The target was the PaaX-like C-terminal domain-containing protein.

Target sequence: MTWNQTHERYRLLNEAEAELRSGVARRLPWSPAHAEAFGTPERLAQALRHRWRIRFQAQLDPTLSQEEYEATFADLLADLAPLMGRIGTHEFREELADASA

Starting antibody Fv, numbered sequentially along each chain: VH: QVQLVQSGAEVKKPGASVKVSCKAFGYTFDSYTIHWVRQAPGQGLEWVGWINPSLDDTNYAQKFQGRVTMTRDTSISTAYMELSRLRSDDTAVYYCARMQVVPFLDYAMDYWGQGTMVTVSS VL: DIQMTQSPSSVSASVGDRVTIACRASQLIFSILNWYQQRPGKAPQLLIYAASKLESGVPSRFSGSGSGTDFTLTINSLQPEDFATYYCQQTLLLPTTFGGGTKLEIK

Predicted structure:
């Protein structure tokens, strides 16, 4: 993947996440640019889920105190929840709810 | 029916490299990560790393960093693991397994390949 | 890394027995824990995910419980095909890690 293709994917991911979080976009945004960069809407959704997972891994630090660790996990789930109605699967949303209990 | 089929057993000398293939059937290859797990004779399971075939993104266990390369060919739904500078303690069965892209949910290695025995001996 | 400790390392039991296998995580993993069965010479097979959910096709004599750091796999009324090695696994954080395994042997 070229530098320009990587930059375009990153730009499109940023825009899609912002649109979904704002509540203005009710569906995953999809245009010719998205088709060129990701191929399918499912691959765009997977890219957004993967990006959240990377953030999760970086922030849920095993050196945190237990209290901070639990608070960080709760904050990360709260950060994910608005997106999951648009990009999550039914099973994913159920698993997320179970894990937080 | 979901199935992962791995390449056949390999016998290698120390210092050589091995490349194991894992061909996926019965599902959308791009929708799942492929994990590689090894098991030395009589030992437990050890995670080697994973590849996200939709993004060509990888994550390797620290112990293998610099010696392992995971790749894929989406046109034939096949993942590869290459391990270089082989040592006798790399002798193990190497498994591929699929997992959802978001690991902590839908998150199990629900289908495994049959395993590929890699023997490293002088 | 999150260390997963299984106990016992082996257990001898008879057909019809109830067996309990323990798994402990070195830090909080909530309910993000799986159990696998591995018969000799075979690949592992998923039994339980999310601590307590049975994978499709797994007999109801298998059950999982626990959350946080302490987890249990229970096999009610052992059958001959249940003599295998069992592994727990966490996938909350990379690297994903497995317990050392529990070998279930016929008495």
């Amino acid at each position: 993947m070229t530098w320009n293709q990587t930059h375009e994917r990153y730009r499109l991911l940023n825009e899609a996440e912002a649109e979904l979080r704002s509540g203005v976009a009710r569906r995953l945004p999809w245009s010719p640019a998205h088709a060129e960069a990701f191929g399918t809407p499912e691959r765009l959704a997977q890219a957004l889920r993967h990006r959240w997972r990377i953030r999760f891994q970086a922030q849920l630090d095993p050196t945190l105190s237990q209290e901070e660790y639990e608070a960080t996990f709760a904050d990360l789930l709260a950060d994910l929840a608005p997106l999951m109605g648009r990009i999550g699967t039914h099973e994913f949303r159920e698993e997320l709810a179970d894990a937080s209990a | 029916q979901v199935q992962l089929v791995q390449s056949g057993a390999e016998v290698k000398k120390p210092g050589a490299s091995v490349k194991v293939s894992c061909k996926a059937f019965g599902y959308t290859f791009d929708s799942y990560t492929i994990h590689w797990v090894r098991q030395a004779p009589g030992q437990g399971l050890e995670w080697v790393g994973w590849i996200n075939p939709s993004l060509d993104d990888t994550n390797y266990a620290q112990k293998f960093q610099g010696r392992v390369t995971m790749t894929r060919d989406t046109s034939i739904s096949t993942a590869y693991m290459e391990l270089s500078r082989l040592r006798s303690d790399d002798t193990a069965v190497y498994y591929c397994a699929r997992m959802q892209v978001v690991p902590f949910l839908d998150y199990a290695m629900d289908y495994w390949g049959q395993g590929t025995m890699v023997t490293v001996s002088s | 890394d999150i260390q997963m400790t299984q106990s016992p390392s082996s257990v001898s039991a008879s057909v019809g027995d109830r067996v309990t296998i323990a798994c402990r995580a070195s830090q909080l993993i909530f309910s993000i824990l799986n159990w696998y069965q591995q018969r000799p010479g075979k690949a592992p097979q998923l039994l339980i995910y999310a601590a307590s959910k049975l994978e499709s096709g797994v007999p109801s004599r298998f059950s999982g419980s626990g959350s946080g750091t302490d987890f249990t796999l229970t096999i009610n009324s052992l059958q001959p095909e249940d003599f295998a090695t069992y592994y727990c696994q966490q996938t909350l954080l990379l690297p994903t890690t497995f317990g050392g395994g529990t070998k279930l042997e016929i008495k």

All the structures and binding changes described here were predicted by computation, and none was measured.

Step 1 paired VH Pro103Gly with VL Leu28Ser. Following these replacements, the target was predicted to be bound far worse than by the starting design, which remained the running best. VL Leu28 had rested against target Tyr69 and Glu70, with a backbone hydrogen bond to Tyr69, while VH Pro103 had only grazed target Arg53. The variant could not be placed reliably, so lost nonpolar surface and a looser CDR-H3 were only possible explanations.

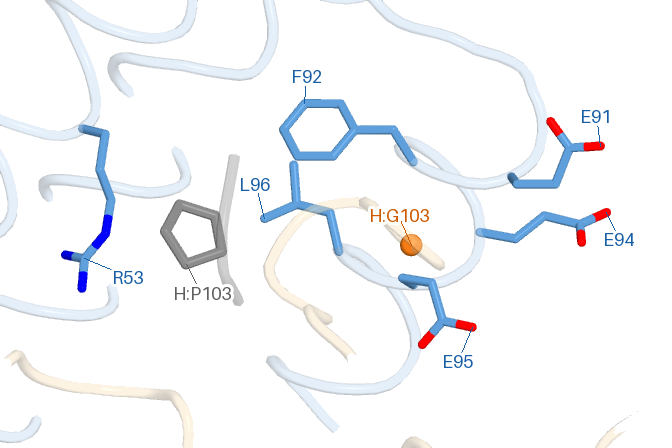
VH Pro103Gly laid onto the earlier pose near target Arg53 and Phe92, with the old side chain gray, the new one orange and target residues blue. Dashes in these pictures mark polar contacts in a single prediction; the text goes by what most predictions agree on, which may be fewer bonds.

Step 2 combined VH Val102Trp with VL Phe30Val and Leu93Thr, giving a much weaker predicted hit than the running best. All three original residues had made hydrophobic contacts: VH Val102 with target Phe92, VL Phe30 with target Tyr69 and Phe73, and VL Leu93 with target Leu60. No dependable complex emerged to show whether added bulk or lost packing mattered more.

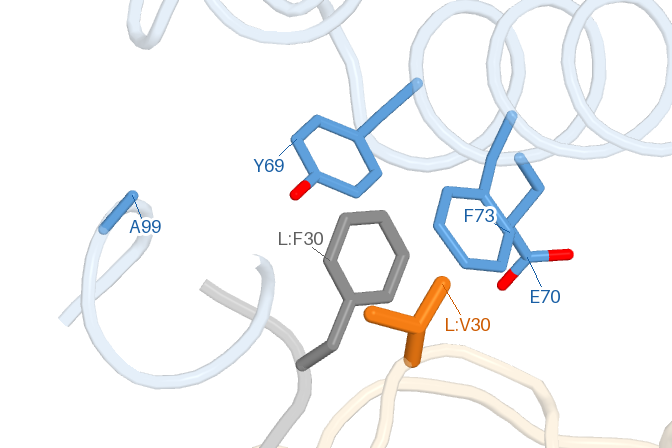
VL Phe30Val beside target Tyr69, Glu70 and Phe73.

In step 3, the binder bearing VH Pro103Ser and VL Tyr49Arg badly underperformed the running best in the prediction. The proline had just brushed target Arg53, and the framework tyrosine had no consistent target contact. The variant's position was uncertain, and the old contacts did not explain the loss.

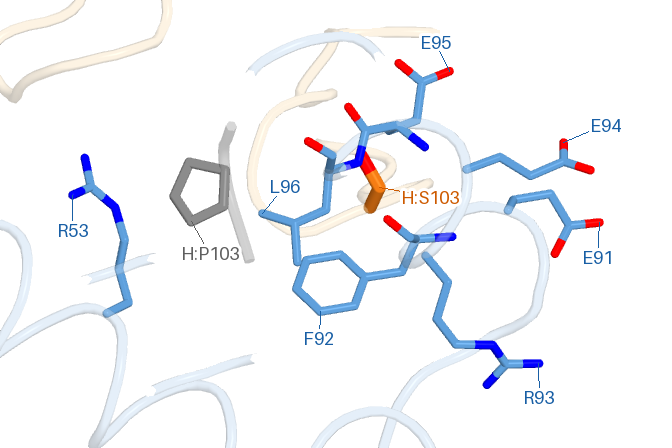
VH Pro103Ser superposed on the earlier pose near target Arg53, Glu91 and Phe92.

With step 4's VH Phe104Ile, Leu105Ile and Asp106Tyr in place, the binder was expected to bind far worse. VH Phe104 had nestled against target Trp52, Leu77 and Leu80, and VH Leu105 against target Leu96. Removing VH Asp106 might have eased repulsion from target Glu95, but the beta-branched isoleucines may have fitted the hydrophobic surface poorly. There was no trustworthy pose to check this against.

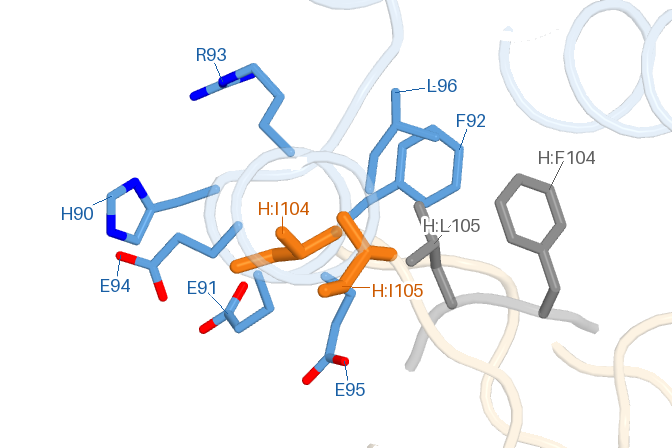
VH Phe104Ile and Leu105Ile laid onto the earlier pose beside target His90 through Leu96.

Step 5 brought VH Ser54Thr and Leu105Lys together with VL Ile32Tyr. I'd call that set a heavy loser for predicted binding. VH Ser54 had touched target Arg43, VH Leu105 target Leu96, and VL Ile32 target Phe73. Putting a charged lysine at a hydrophobic contact was one plausible cost, although the model found no convincing arrangement and the replacements could not be separated.

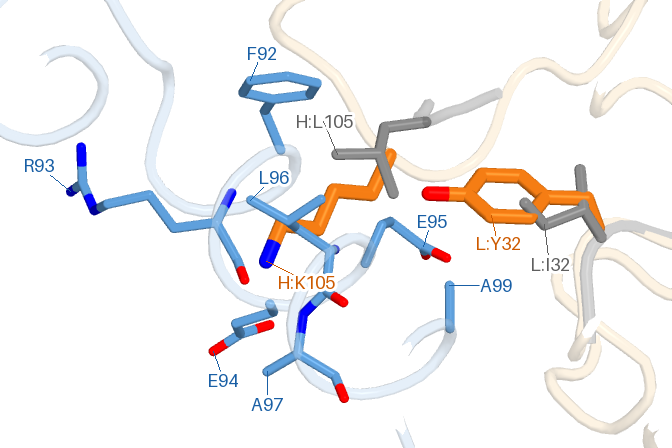
VH Leu105Lys and VL Ile32Tyr overlaid on the earlier pose near target Phe92, Glu95 and Leu96.

Step 6 tried VH Ser54Glu and Asp106Tyr with VL Phe30Arg. It seemed from the prediction that this variant bound far less strongly than the running best. Glutamate might have suited the neighbouring target Arg43, and tyrosine removed a negative charge near target Glu95. However, arginine displaced the ring that had lain against target Tyr69 and Phe73. That was a reasonable suspect, though the new contacts could not be established.

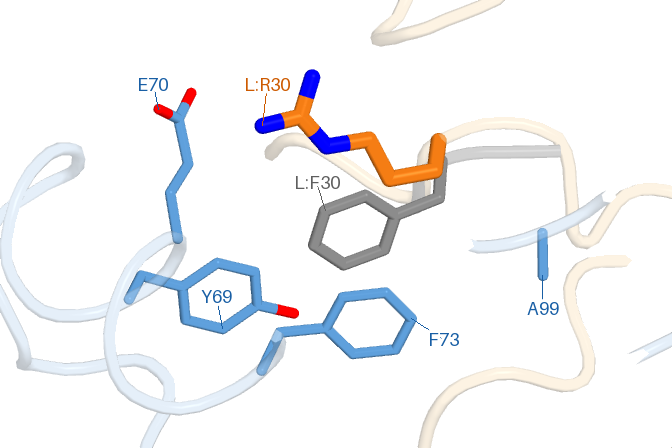
VL Phe30Arg laid onto the earlier pose beside target Tyr69, Glu70 and Phe73.

Following VH Phe104Ile and Asp106Thr in step 7, computed binding was far worse than for the running best. As in step 4, the variant had no well-defined placement. Both sets removed the ring that met target Trp52, Leu77 and Leu80, which suggested that neutralizing the charge near target Glu95 could not make up for it. Both also removed VH Asp106, however, so the aspartate itself might have mattered.

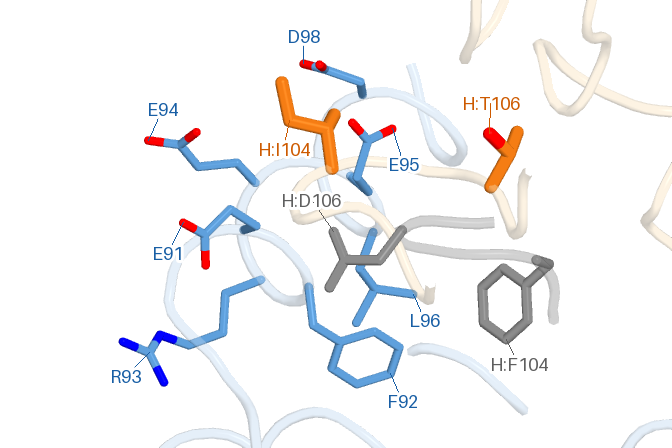
VH Phe104Ile and Asp106Thr superposed on the earlier pose near target Phe92, Glu95 and Leu96.

Step 8, VH Leu105Gly with VL Leu93Val, produced a much weaker modelled hit than the running best, which was still the starting design. These leucines had contacted target Leu96 and Leu60, respectively. Glycine removed a whole side chain and valine shortened the other, so lost hydrophobic contact was a plausible cause, though no reliable structure confirmed it.

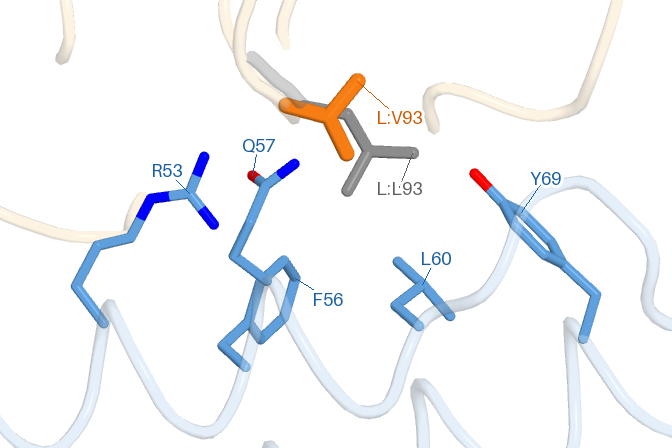
VL Leu93Val overlaid on the earlier pose near target Phe56, Gln57 and Leu60.

In step 9, the binder bearing VH Ser54Leu and Val101Glu outperformed the running best by a wide predicted margin and took its place. VH Val101 had leaned on target Gln46, whereas glutamate formed a salt bridge with target Arg49. At VH position 54, serine's contact with target Arg43 gave way to leucine lying against target Arg9 and Phe38.

The binder also shifted. VH Trp50 reached target Ile54 and VH Leu55 gained a backbone hydrogen bond to target Tyr10, while VL Lys53 lost its salt bridge to target Asp98. Either the charge pairing or the added nonpolar surface could have driven the gain.

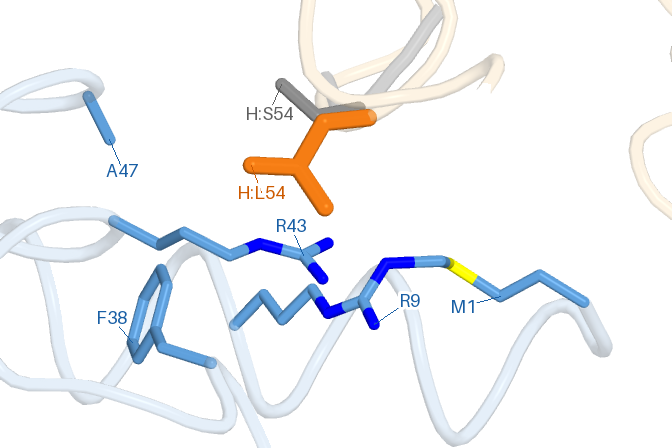
VH Ser54Leu near target Arg9, Phe38 and Arg43, with the old binder laid onto the new pose.

Step 10 added VH Asn52Phe and Pro103Gly plus VL Pro95Asn. With these in place, the binder was predicted to bind better, and all three were carried forward. VH Phe52 gave up asparagine's hydrogen bond to target His50 but covered both that residue and target Ala47, a surface that plausibly suited a ring. VH Gly103 only skimmed target Phe92, and VL position 95 made no lasting contact before or after. Since VH Pro103Gly had also appeared in step 1, glycine there was evidently tolerable in at least this background.

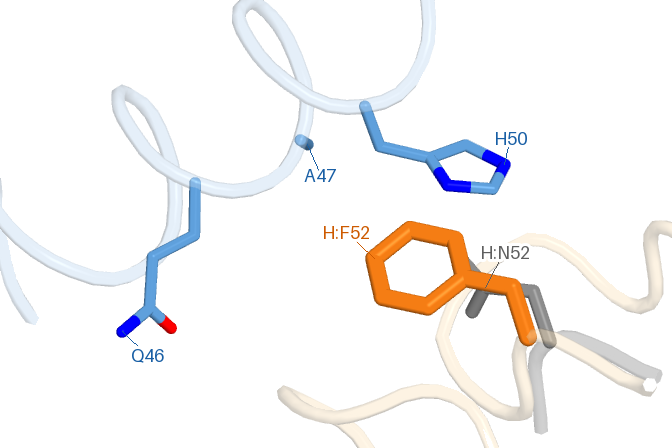
VH Asn52Phe beside target Gln46, Ala47 and His50.

Step 11 introduced VH Met99Glu with VL Glu55Tyr and Leu94Ser. I'd call this a predicted winner, and it became the running best. VH Met99 had made no regular contact, but glutamate paired with target Arg53. The VL replacements both gave something up: position 55 lost a salt bridge to target Arg93, and position 94 went from covering target Ile54, Gln57 and Ala58 to brushing the first two.

The pose moved too, bringing VH Tyr32 against target Gln46 and VH Phe104 against target Gly85. The new salt bridge was an appealing explanation, but it was not tested alone.

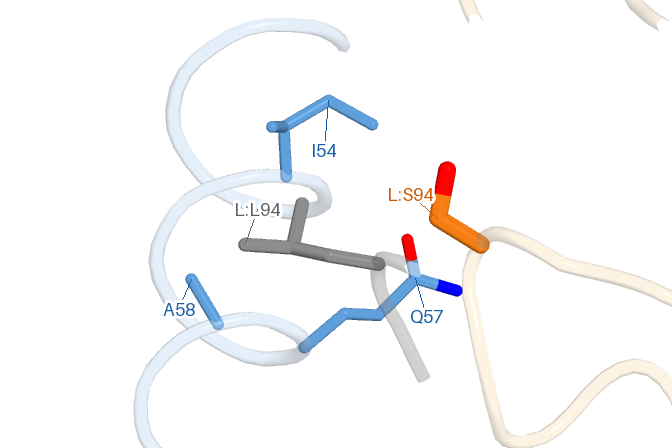
VL Leu94Ser beside target Ile54, Gln57 and Ala58.

Step 12 made VH Asp30Phe, VH Ser31Ala and VL Leu92Ile. As modelled, this variant seemed to bind far less strongly than the running best. VH Phe30 still touched target Arg43 but could not reproduce aspartate's salt bridge. VL Ile92 stayed against target Leu60 and Phe73 but lost the backbone hydrogen bond to target Gln57, while VH Ala31 kept serine's contact with target Gln46. Packing at the replaced positions thus survived, pointing toward the missing polar bonds or the accompanying changes in CDR-H3 contacts.

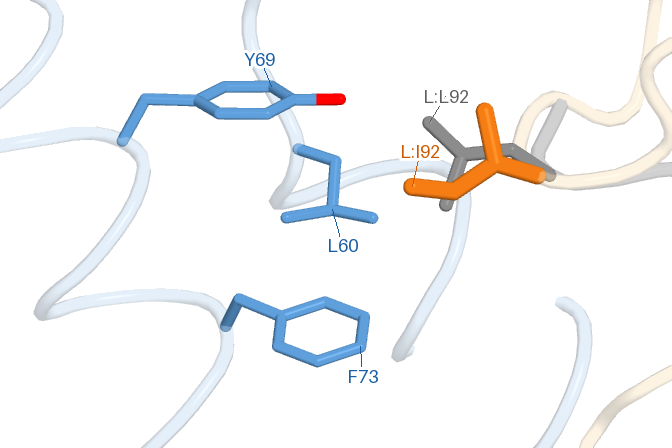
VL Leu92Ile among target Leu60, Tyr69 and Phe73.

Following VH Glu99Tyr and VL Ile32Tyr in step 13, the target was expected to be bound worse than by the running best. The salt bridge to target Arg53 dwindled to a glancing contact from VH Tyr99, whereas VL Tyr32 met target Phe73 as isoleucine had. This supported the value of an acid at VH position 99, although the binder also shifted and VH Phe104 moved from target Gly85 to Leu77 and Leu80.

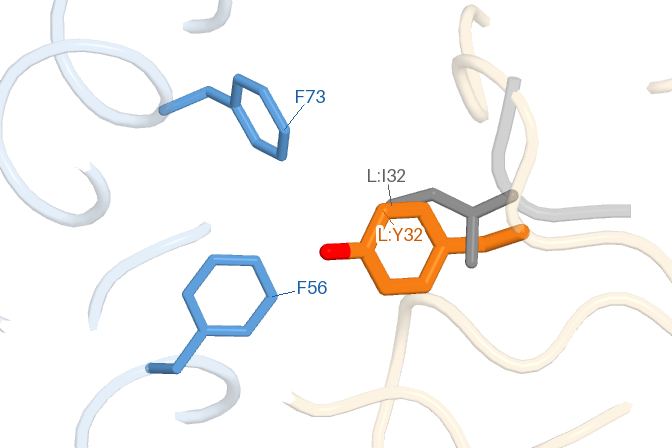
VL Ile32Tyr next to target Phe56 and Phe73.

Step 14 combined VH Tyr32Ala and Leu55Tyr with VL Ser94Leu, yielding a weaker predicted hit than the running best. Alanine lost VH Tyr32's hydrogen bond to target Glu42 and its contact with target Gln46. VH Tyr55 sat against target Ala47, where leucine had reached target Leu13. The restored VL Leu94 touched target Arg53 and made a backbone hydrogen bond to target Gln57, which apparently did not offset the changes in VH.

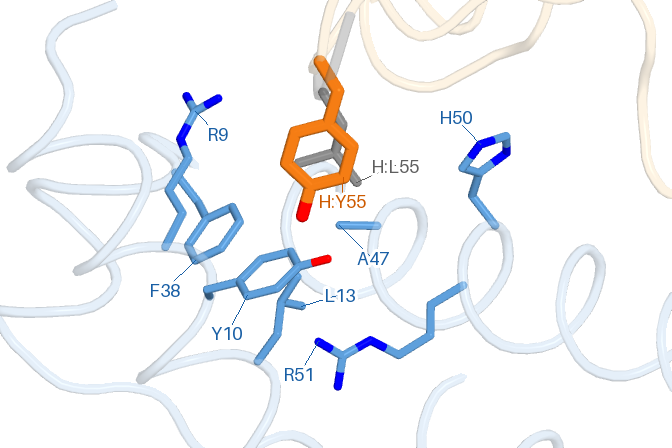
VH Leu55Tyr near target Tyr10, Leu13, Ala47 and His50.

In step 15, the binder bearing VH Tyr32Asp, Asp57Ser and Leu105Met was computed to underperform the running best. VH Ser57 preserved the hydrogen bond to target His50. VH Asp32 lost tyrosine's bond to target Glu42, which it might also have repelled, and scarcely reached target Gln46. In a shifted pose, VH Met105 lay against target Arg53, Phe56 and Leu80 instead of Ala81 and Met84. Either the missing tyrosine or this rearrangement could have been responsible.

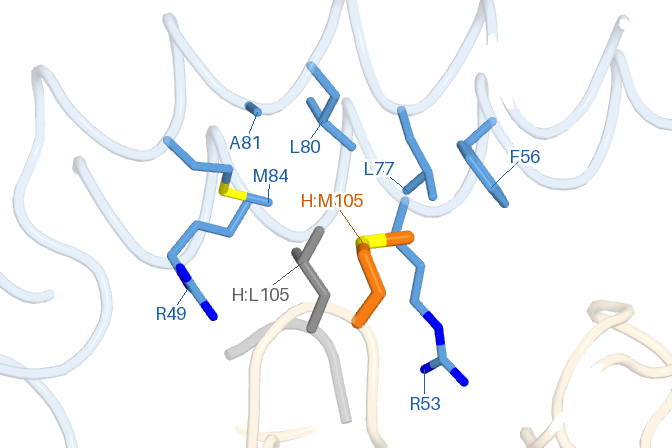
VH Leu105Met with target Arg53, Phe56, Leu80, Ala81 and Met84.

With VH Asp30Thr and Leu54Trp in place for step 16, the binder was predicted to bind far worse than the running best. Tryptophan kept the backbone hydrogen bond to target Arg9 and spread across target Arg9, Ala37, Phe38 and Arg43. Threonine offered target Arg43 a hydrogen bond in place of a salt bridge. Together with step 12, this implicated the charge on VH Asp30, though a cost from tryptophan's bulk could not be excluded.

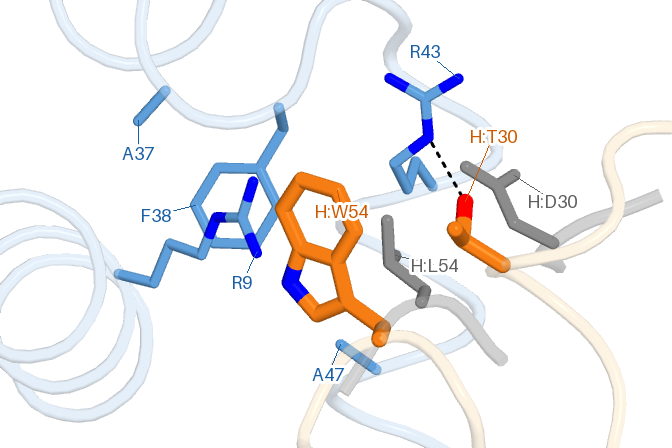
VH Leu54Trp and Asp30Thr beside target Arg9, Ala37, Phe38 and Arg43.

Step 17 paired VH Leu54Tyr with VH Glu101Gln, and I'd call it a loser for predicted binding against the running best. Tyrosine added hydrogen bonds to target Arg9 and the backbone of target Ala37. Glutamine, similar in size to glutamate but neutral, lost the salt bridge to target Arg49 and lay against target Phe92. VH Leu105 also left target Ala81 and Met84. I inferred that the extra hydrogen bonds did not compensate for the lost charge pair and altered loop packing.

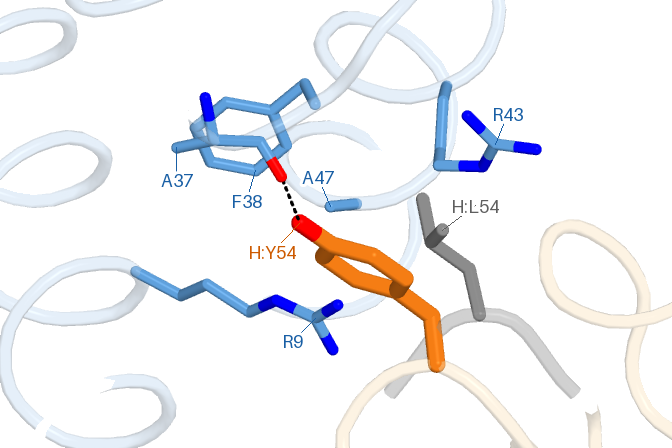
VH Leu54Tyr near target Arg9, Ala37, Phe38 and Arg43.

Step 18 tried VH Phe52Asn with VL Leu92Tyr and Leu93Gln. In the prediction, this variant seemed to bind far less strongly than the running best. VH Phe52 had covered target Ala47 and His50, while VL Leu93 had made only light contact. VL Leu92 had fitted against target Leu60 and Phe73 with a backbone hydrogen bond to target Gln57. Because asparagine at VH position 52 had allowed a defined complex earlier, crowding by VL Tyr92 was plausible, but the variant could not be positioned well enough to tell.

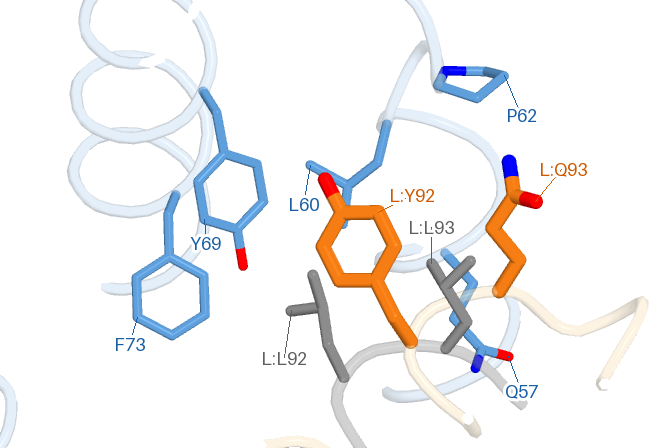
VL Leu92Tyr and Leu93Gln laid onto the earlier pose near target Gln57, Leu60 and Phe73.

The overall best was the design from step 11, with a confidently modelled interface and far better predicted binding than the start. It carried VH Asn52Phe, Ser54Leu, Met99Glu, Val101Glu and Pro103Gly, along with VL Glu55Tyr, Leu94Ser and Pro95Asn.

Its sequence was: VH: QVQLVQSGAEVKKPGASVKVSCKAFGYTFDSYTIHWVRQAPGQGLEWVGWIFPLLDDTNYAQKFQGRVTMTRDTSISTAYMELSRLRSDDTAVYYCAREQEVGFLDYAMDYWGQGTMVTVSS VL: DIQMTQSPSSVSASVGDRVTIACRASQLIFSILNWYQQRPGKAPQLLIYAASKLYSGVPSRFSGSGSGTDFTLTINSLQPEDFATYYCQQTLLSNTTFGGGTKLEIK

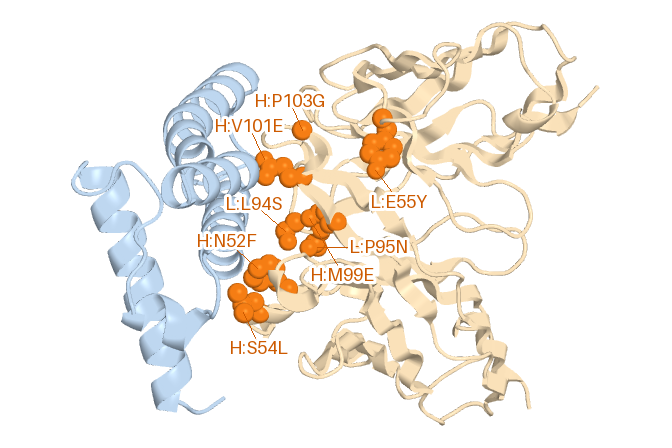
The whole final complex, with the target pale blue, the binder pale orange and side chains that differ from the start shown as orange spheres.

Since every step changed several residues, the preferences at single positions remained inferences. Most consistently, the predictions favored acids facing the target's helical arginines: VH Asp30 for target Arg43, VH Glu101 for target Arg49 and VH Glu99 for target Arg53. Around these they favored aromatic rings, with VH Tyr32 at target Glu42 and Gln46, and VH Trp50 and Phe52 at target His50, next to leucines at VH positions 54 and 55.

Hydrophobic side chains carried most of the rest. VH Phe104 and Leu105 covered target Ala81 and Met84, while VL Leu28, Phe30, Ile32 and Leu92 covered the patch formed by target Leu60, Tyr69 and Phe73. The predictions argued against trimming these residues, making them polar, or putting larger aromatics at VH 54 and 55 or VL 32 and 92. They also went against every variant that gave up one of the three acids, even when it gained contacts elsewhere.